The target is a bacterial HTH merR-type domain-containing protein.

Target sequence: MHVQNYTPGEILEKVGKGLNRDKLAYFVREGYLQPQKVQRGGQVYKYYLESDLWILDRAMMYMEKYQTRPRAAFERARQEFQQTELKLE

Starting antibody Fv, numbered sequentially along each chain: VH: EVQLVESGGDLVKPGGSLKLSCAASGFDFSFYGMSWVRQTPDKRLEWVATISWWKDSTYYPDSVKGRFTISRDNAKNTLYLQMSSLKSEDSAMYYCARDSDNDDYALDYWGQGTLVTVSA VL: DIVMTQSPSSLTVTAGEKVTMSCTSSQSLYHDFHGQNALTWYQQKPGQPPKVLIYWASTRHSGVPDRFTGSGSGTDFTLTISSVQAEDLAVYYCQNPAMGKYTFGGGTKLELK

Backbone model:
């Protein structure tokens, strides 16, 4: 469900947990997150979905708790997200 | 190509200090954990310090805790090991090593090492 | 602290022979999050730094020949070389790679006649 979109600044504020712009940019560059891109007035803006927020928050918790690197943390978070969606369907 | 080049190894007297450097290239340095591992003359490997990419947390074994400090300068792609209160048992080849990026919990690239000798 | 013990300390064999070396840990290396045993094997050839051979006890690193097999679980692990070749002359180390508690075994030296 894509009712609400978040700016990068909103993602940083809502997630916390030591997330900063450099780390967020890294996750996007490596493909762990794929924000929507919107071109407006010659500028490109990035927006994140509610599902992106949920997955990122979960992955950050795994990285902190288990000292894992991002790939394993995001894989686990996405699997949990998919399982949650299947139960609600 | 990943490259790690250690420098700063020297002959020092007991109680002395030394700062090692590791110049990194070929990867996004700031997004990898980095470690120092030493090899003593009897060929034993001993881990001496790790700095995580996540929150820059640092970890040390009891044998060096309080005497060694690992740090990094991400703008210069350089890892450091500040050693103080050096003892003869600190004599070793010091390697800089990178933590793997795929959670296999391995030190996947190592430098060629820099030699530290602590002798009266 | 976890103690890693390797045996034997050295082996002398003829090329083509099968060799087996042992690594034991004082505590289980099972990693709850990954559901696998966190044990890494390194190979160090003379005059070179160590190189990763096997991680997660049994997974070969990229480019490692099929003759290298890692096995075991919990506290008991084995590295097997099915047919030793001249280029396998090295010291082999096992390692507990847990963050903040990296410990290495004492090594097994492989020599060829």
């Amino acid at each position: 469900m894509h009712v609400q979109n978040y700016t990068p600044g909103e993602i940083l504020e809502k997630v916390g947990k030591g997330l900063n712009r450099d780390k967020l940019a890294y996750f996007v560059r490596e493909g762990y997150l794929q924000p929507q891109k919107v071109q407006r007035g010659g500028q490109v803006y990035k927006y994140y979905l509610e599902s992106d927020l949920w997955i990122l928050d979960r992955a950050m918790m795994y990285m902190e708790k288990y000292q894992t690197r991002p790939r394993a943390a995001f894989e686990r978070a996405r699997q949990e997200f998919q399982q949650t969606e299947l139960k609600l369907e | 190509e990943v490259q790690l080049v250690e420098s700063g190894g020297d002959l020092v007297k007991p109680g002395g200090s030394l700062k090692l450097s590791c110049a990194a290239s070929g990867f996004d340095f700031s997004f990898y954990g980095m470690s120092w591992v030493r090899q003593t003359p009897d060929k034993r490997l001993e881990w001496v310090a790790t700095i995580s990419w996540w929150k820059d947390s640092t970890y040390y074994p009891d044998s060096v805790k309080g005497r060694f400090t690992i740090s990094r300068d991400n703008a210069k792609n350089t890892l450091y090991l500040q050693m103080s209160s050096l003892k003869s048992e600190d004599s070793a080849m010091y390697y800089c090593a990178r933590d793997s990026d795929n959670d296999d919990y391995a030190l996947d690239y190592w430098g060629q090492g820099t030699l530290v000798t602590v002798s009266a | 602290d976890i103690v890693m013990t390797q045996s034997p300390s050295s082996l002398t064999v003829t090329a083509g022979e099968k060799v087996t070396m042992s690594c034991t840990s004082s505590q289980s290396l099972y990693h709850d999050f990954h559901g696998q045993n966190a044990l890494t094997w390194y190979q160090q050839k003379p005059g070179q730094p160590p190189k990763v051979l096997i991680y997660w006890a049994s997974t070969r690193h990229s480019g490692v020949p099929d003759r290298f097999t890692g096995s075991g679980s919990g506290t008991d692990f084995t590295l097997t070389i099915s047919s030793v070749q001249a280029e396998d002359l090295a010291v082999y180390y096992c390692q507990n790679p847990a963050m903040g508690k990296y410990t290495f075994g004492g090594g097994t030296k492989l020599e060829l006649k």

All structures and outcomes here are computed predictions rather than measurements.

The first variant is light G100->N, and its predicted binding outlook is neutral. The glycine in CDR-L3 has no lasting contact with the target, whereas asparagine hydrogen-bonds to target Q67. Meanwhile, heavy Y59 loses its own hydrogen bond to that glutamine, and heavy K55 settles against target K17 and G18. Trading one hydrogen bond for another may leave little net gain. The starting design remains the parent sequence.

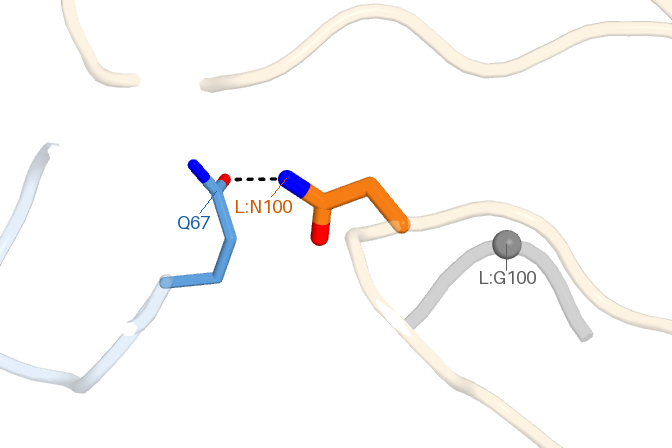
Light G100->N beside target Q67, with the old side chain in gray, the new one in orange and the target in blue. Dashes in these pictures mark polar contacts in a single prediction; only those that persist from model to model count as bonds in the text.

Applied to the parent sequence, heavy Y59->F is predicted to favor binding. Removing the hydroxyl from this CDR-H2 tyrosine costs the hydrogen bond to target Q67, and the remaining ring only grazes that residue. The contacts do not explain the gain, though a hydrogen bond can be worth little when water offers both partners an alternative. The substitution is carried forward.

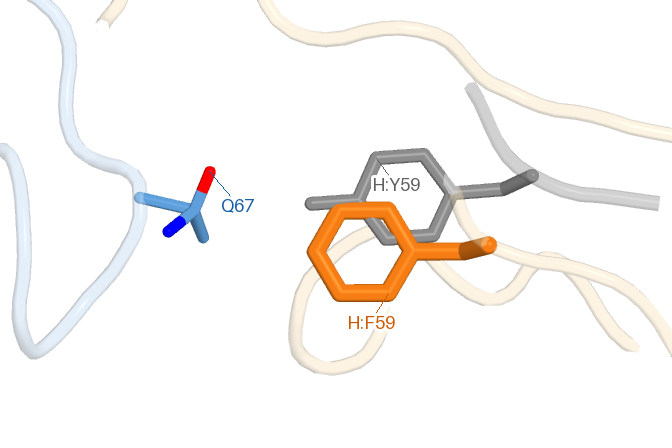
Heavy Y59->F next to target Q67.

For heavy W54->Q, the computed call is binding greatly weakened relative to the parent sequence. This CDR-H2 tryptophan lies against target G18, L19, K23, F27, M60, M63 and E64, a largely nonpolar patch flanked by charges. With glutamine, the complex cannot be modelled reliably. A polar amide is probably a poor match for the target's methionines and phenylalanine, and tryptophan stays.

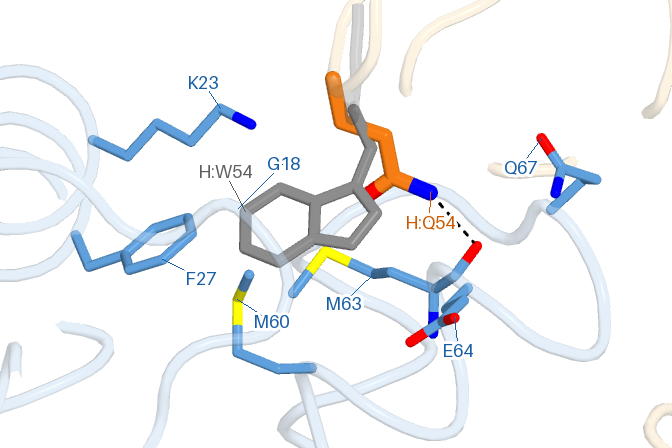
Heavy W54->Q among target G18, K23, F27, M60, M63, E64 and Q67.

Heavy F31->D has a strongly negative predicted binding outlook. In CDR-H1, the phenylalanine rests on target D22, K23 and Y26, while the aspartate variant yields no dependable bound arrangement. The substitution removes an aromatic surface and would put a negative charge near target D22, and either could plausibly hurt. The parent sequence is unchanged.

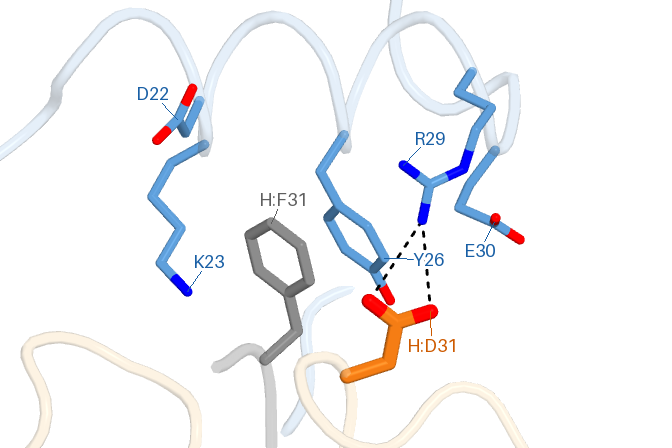
Heavy F31->D with target D22, K23, Y26, R29 and E30.

Made in the parent sequence, heavy W54->I is expected to favor binding strongly. Isoleucine covers less of the target than tryptophan, but it stays against target K23, M60 and M63 and adds a backbone hydrogen bond to that lysine. Elsewhere, heavy Y32 comes to rest on target R69. Taken with the glutamine result, this suggests that the patch needs a nonpolar side chain and that a compact, branched one fits better than a broad ring. Isoleucine joins heavy F59 in the parent sequence.

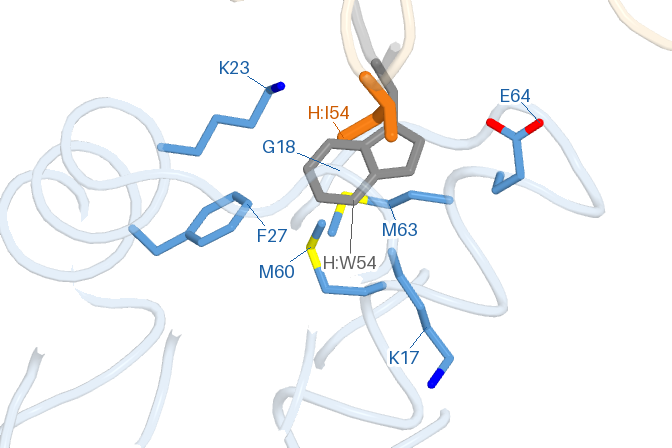
Heavy W54->I among target K17, G18, K23, F27, M60, M63 and E64.

The call on heavy N102->D is much weaker predicted binding. The CDR-H3 asparagine makes no consistent target contact, and aspartate only brushes target R69. An acid near an arginine might look attractive, but no salt bridge appears. The contacts leave so large a loss unexplained; one possibility is that another negative charge between heavy D101 and D103 disturbs the loop. The variant is dropped.

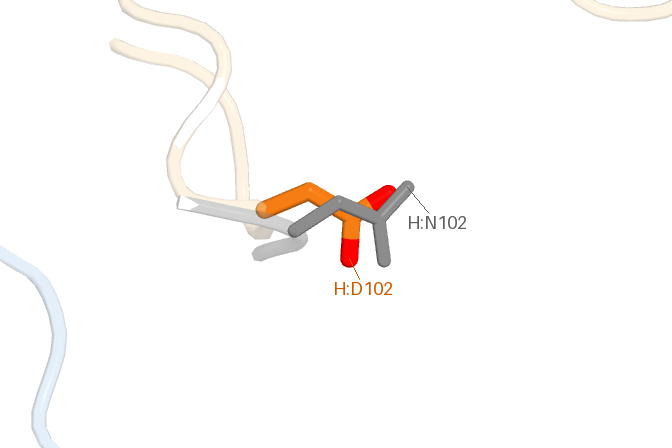
Heavy N102->D, with no target residue near enough to be drawn.

With heavy Y105->F, the modelled binding outlook is negative. This CDR-H3 tyrosine hydrogen-bonds to the backbone of target Y66 and leans on target Q67. Phenylalanine loses the bond and keeps only glancing contact with both. Unlike the hydroxyl at heavy position 59, this one seems to hold its ring in a useful place, and the tyrosine is retained.

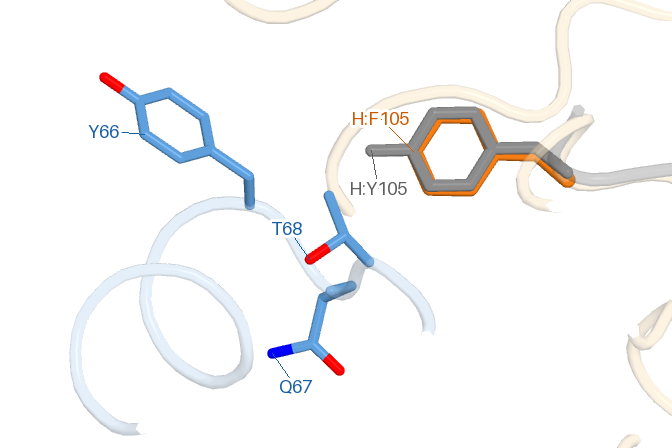
Heavy Y105->F alongside target Y66, Q67 and T68.

Applied to the parent sequence, heavy S52->G favors binding in the prediction. The CDR-H2 serine hardly reaches target Q67, and glycine has no persistent target contact, but light M99 now sits against that glutamine. The benefit is therefore probably indirect: losing the side chain may give the loop room or flexibility that helps nearby residues settle. The parent sequence takes on this glycine alongside heavy I54 and F59.

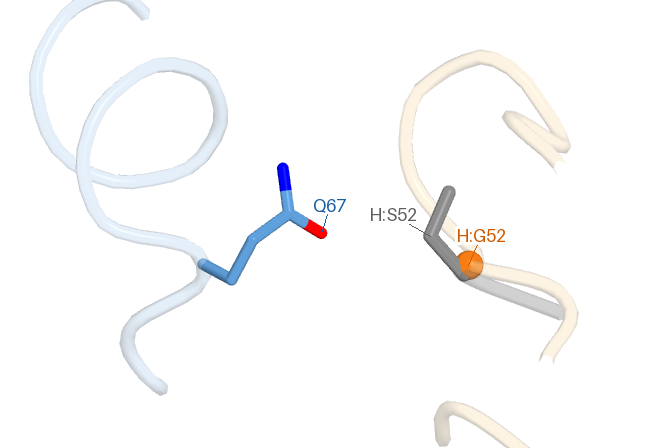
Heavy S52->G near target Q67.

For heavy K55->I, the computed verdict is sharply weakened binding. The CDR-H2 lysine lies along target K17 and E64, whereas isoleucine only skims those residues and target K23. The neighbors shift too: heavy F31 loses its contact with target K23, heavy Y32 leaves target R69, and heavy W53 exchanges target M63 for Y26. Lysine's reach and its positive charge near target E64 probably suit this polar edge better than a short hydrocarbon does. Lysine stays.

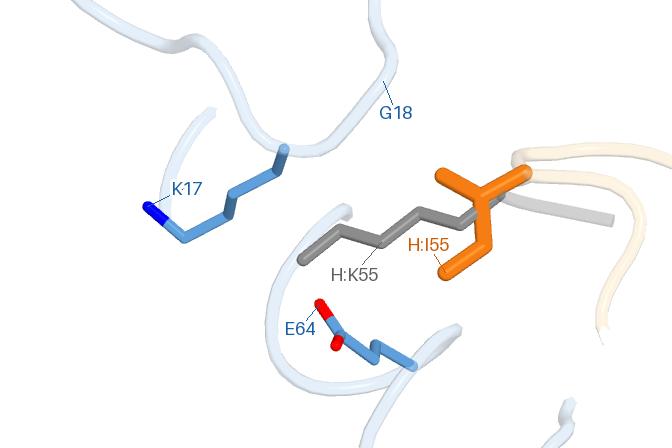
Heavy K55->I with target K17, G18 and E64.

The predicted binding outlook for heavy I54->S is strongly negative. Isoleucine nestles against target K23, M60 and M63, and with serine no trustworthy complex emerges. Serine could in principle keep the backbone hydrogen bond to target K23, so the missing nonpolar bulk is the likelier cause. That agrees with the glutamine variant, and the parent sequence keeps isoleucine.

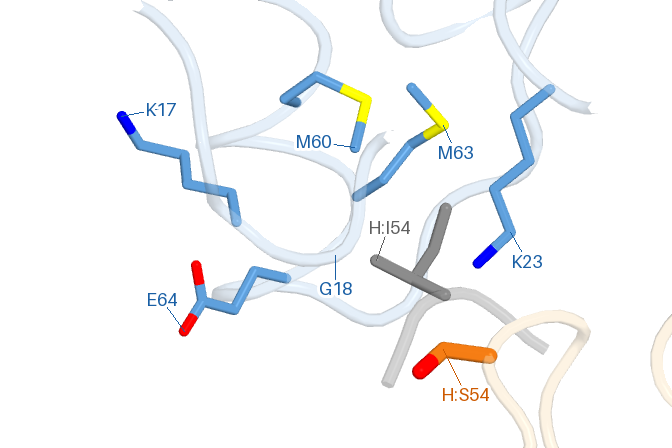
Heavy I54->S among target K17, G18, K23, M60, M63 and E64.

Introduced into the parent sequence, light F33->P is predicted to disfavor binding heavily. This CDR-L1 phenylalanine fits against target Y62, Y66, T68, A72 and R76, with a backbone hydrogen bond to the arginine. The proline variant cannot be placed on the target with confidence. Proline lacks the broad aromatic face and also restricts the backbone, so both packing and loop shape may suffer. It is not carried forward.

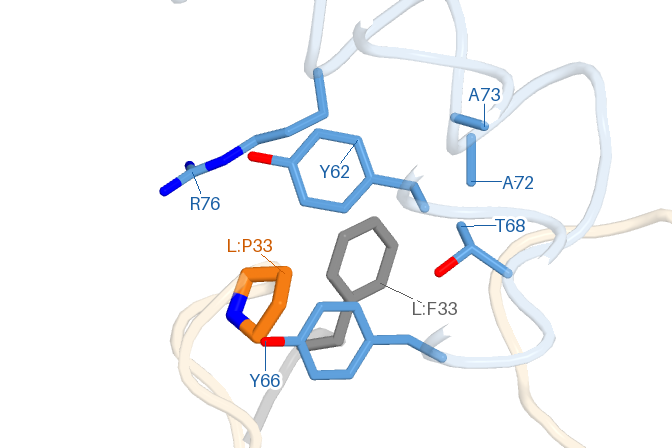
Light F33->P with target Y62, Y66, T68, A72, A73 and R76.

Heavy Y32->G draws a call of far weaker predicted binding. The CDR-H1 tyrosine rests on target R69, a contact that glycine cannot sustain. Heavy S57 also loses its hydrogen bond to target E64, heavy W53 moves from target M63 to Y26, light M99 leaves target Q67, and heavy D28 approaches the like charge of target E30. A new backbone hydrogen bond from heavy S100 to target R69 apparently does not compensate. The ring may help position the wider interface, and it stays.

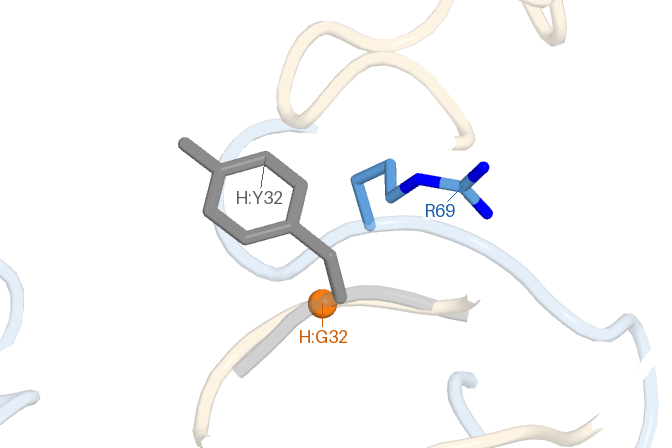
Heavy Y32->G beside target R69.

For light F33->R, the computed binding outlook is strongly negative. Phenylalanine's contacts with target Y62, Y66, T68, A72 and R76 give way to a complex too uncertain to interpret. Arginine is large, but it would bring a positive charge close to target R76. Together with the proline result, this points to a preference for an uncharged aromatic ring. The parent sequence is unchanged.

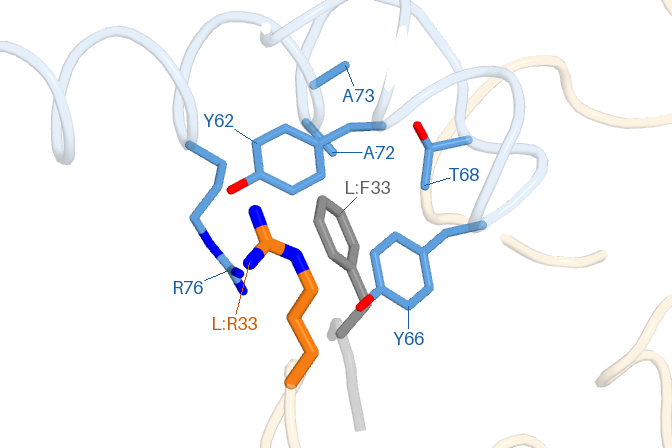
Light F33->R, overlaid on the earlier design's pose, with target Y62, Y66, T68, A72, A73 and R76.

Applied to the parent sequence, heavy F31->Y is expected to disfavor binding strongly. Phenylalanine sits against target D22, K23 and Y26 and makes a backbone hydrogen bond to target R69. Tyrosine adds only a hydroxyl, yet no reliable bound structure results. The site may lack room for that group, or bury it without a suitable partner. Phenylalanine is kept.

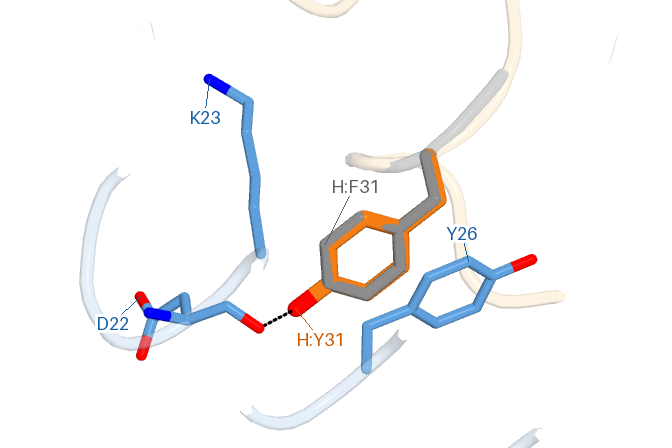
Heavy F31->Y next to target D22, K23 and Y26.

For heavy F31->P, the modelled call is binding greatly weakened relative to the parent sequence. Proline removes the ring that meets target D22, K23 and Y26, and may distort the backbone that bonds to target R69. The variant's placement is too doubtful to confirm this. With aspartate and tyrosine also faring poorly, the site appears to prefer a wholly nonpolar aromatic side chain, and the variant is set aside.

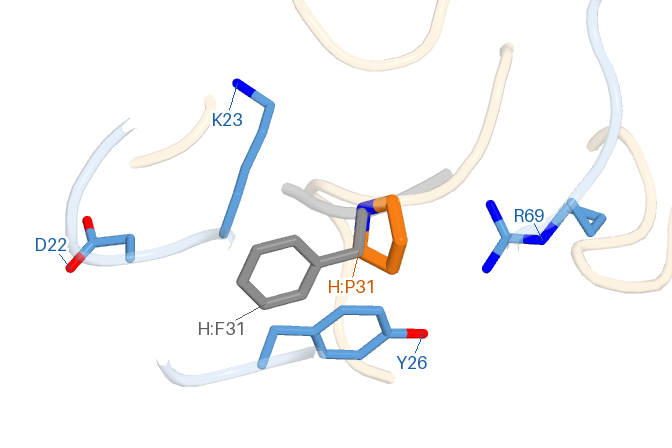
Heavy F31->P, overlaid on the earlier design's pose, with target D22, K23, Y26 and R69.

The best design overall is heavy S52->G + heavy W54->I + heavy Y59->F. It is predicted to bind far better than the starting antibody, with moderate confidence in the modelled interface.

Final sequence: VH: EVQLVESGGDLVKPGGSLKLSCAASGFDFSFYGMSWVRQTPDKRLEWVATIGWIKDSTFYPDSVKGRFTISRDNAKNTLYLQMSSLKSEDSAMYYCARDSDNDDYALDYWGQGTLVTVSA VL: DIVMTQSPSSLTVTAGEKVTMSCTSSQSLYHDFHGQNALTWYQQKPGQPPKVLIYWASTRHSGVPDRFTGSGSGTDFTLTISSVQAEDLAVYYCQNPAMGKYTFGGGTKLELK

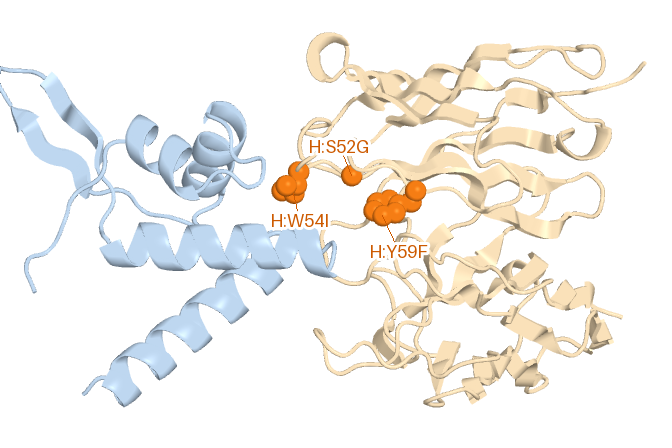
The whole final complex, with the target in pale blue, the binder in pale orange and the side chains that differ from the start as orange spheres.

Against this target, the predictions favor well-fitted nonpolar anchors: phenylalanine at heavy 31 against target D22, K23 and Y26, isoleucine at heavy 54 against target K23, M60 and M63, and phenylalanine at light 33 beside target Y62, Y66 and R76. Around them, they favor a ring at heavy 32 for target R69, a long, positively charged side chain at heavy 55 near target E64, and a tyrosine hydroxyl at heavy 105 for the backbone of target Y66. Trimming to glycine at heavy 52 and phenylalanine at heavy 59 also helps.

The final model also has heavy W53 against target F27 and P70, heavy D103 bonded to the target backbone, and salt bridges from heavy D28 and D101 to target R29 and R69, respectively, though no variant tests those positions. The predictions argue against polar residues at heavy 54, charge or proline at the phenylalanine anchors, even an added hydroxyl at heavy 31, and another acid at heavy 102.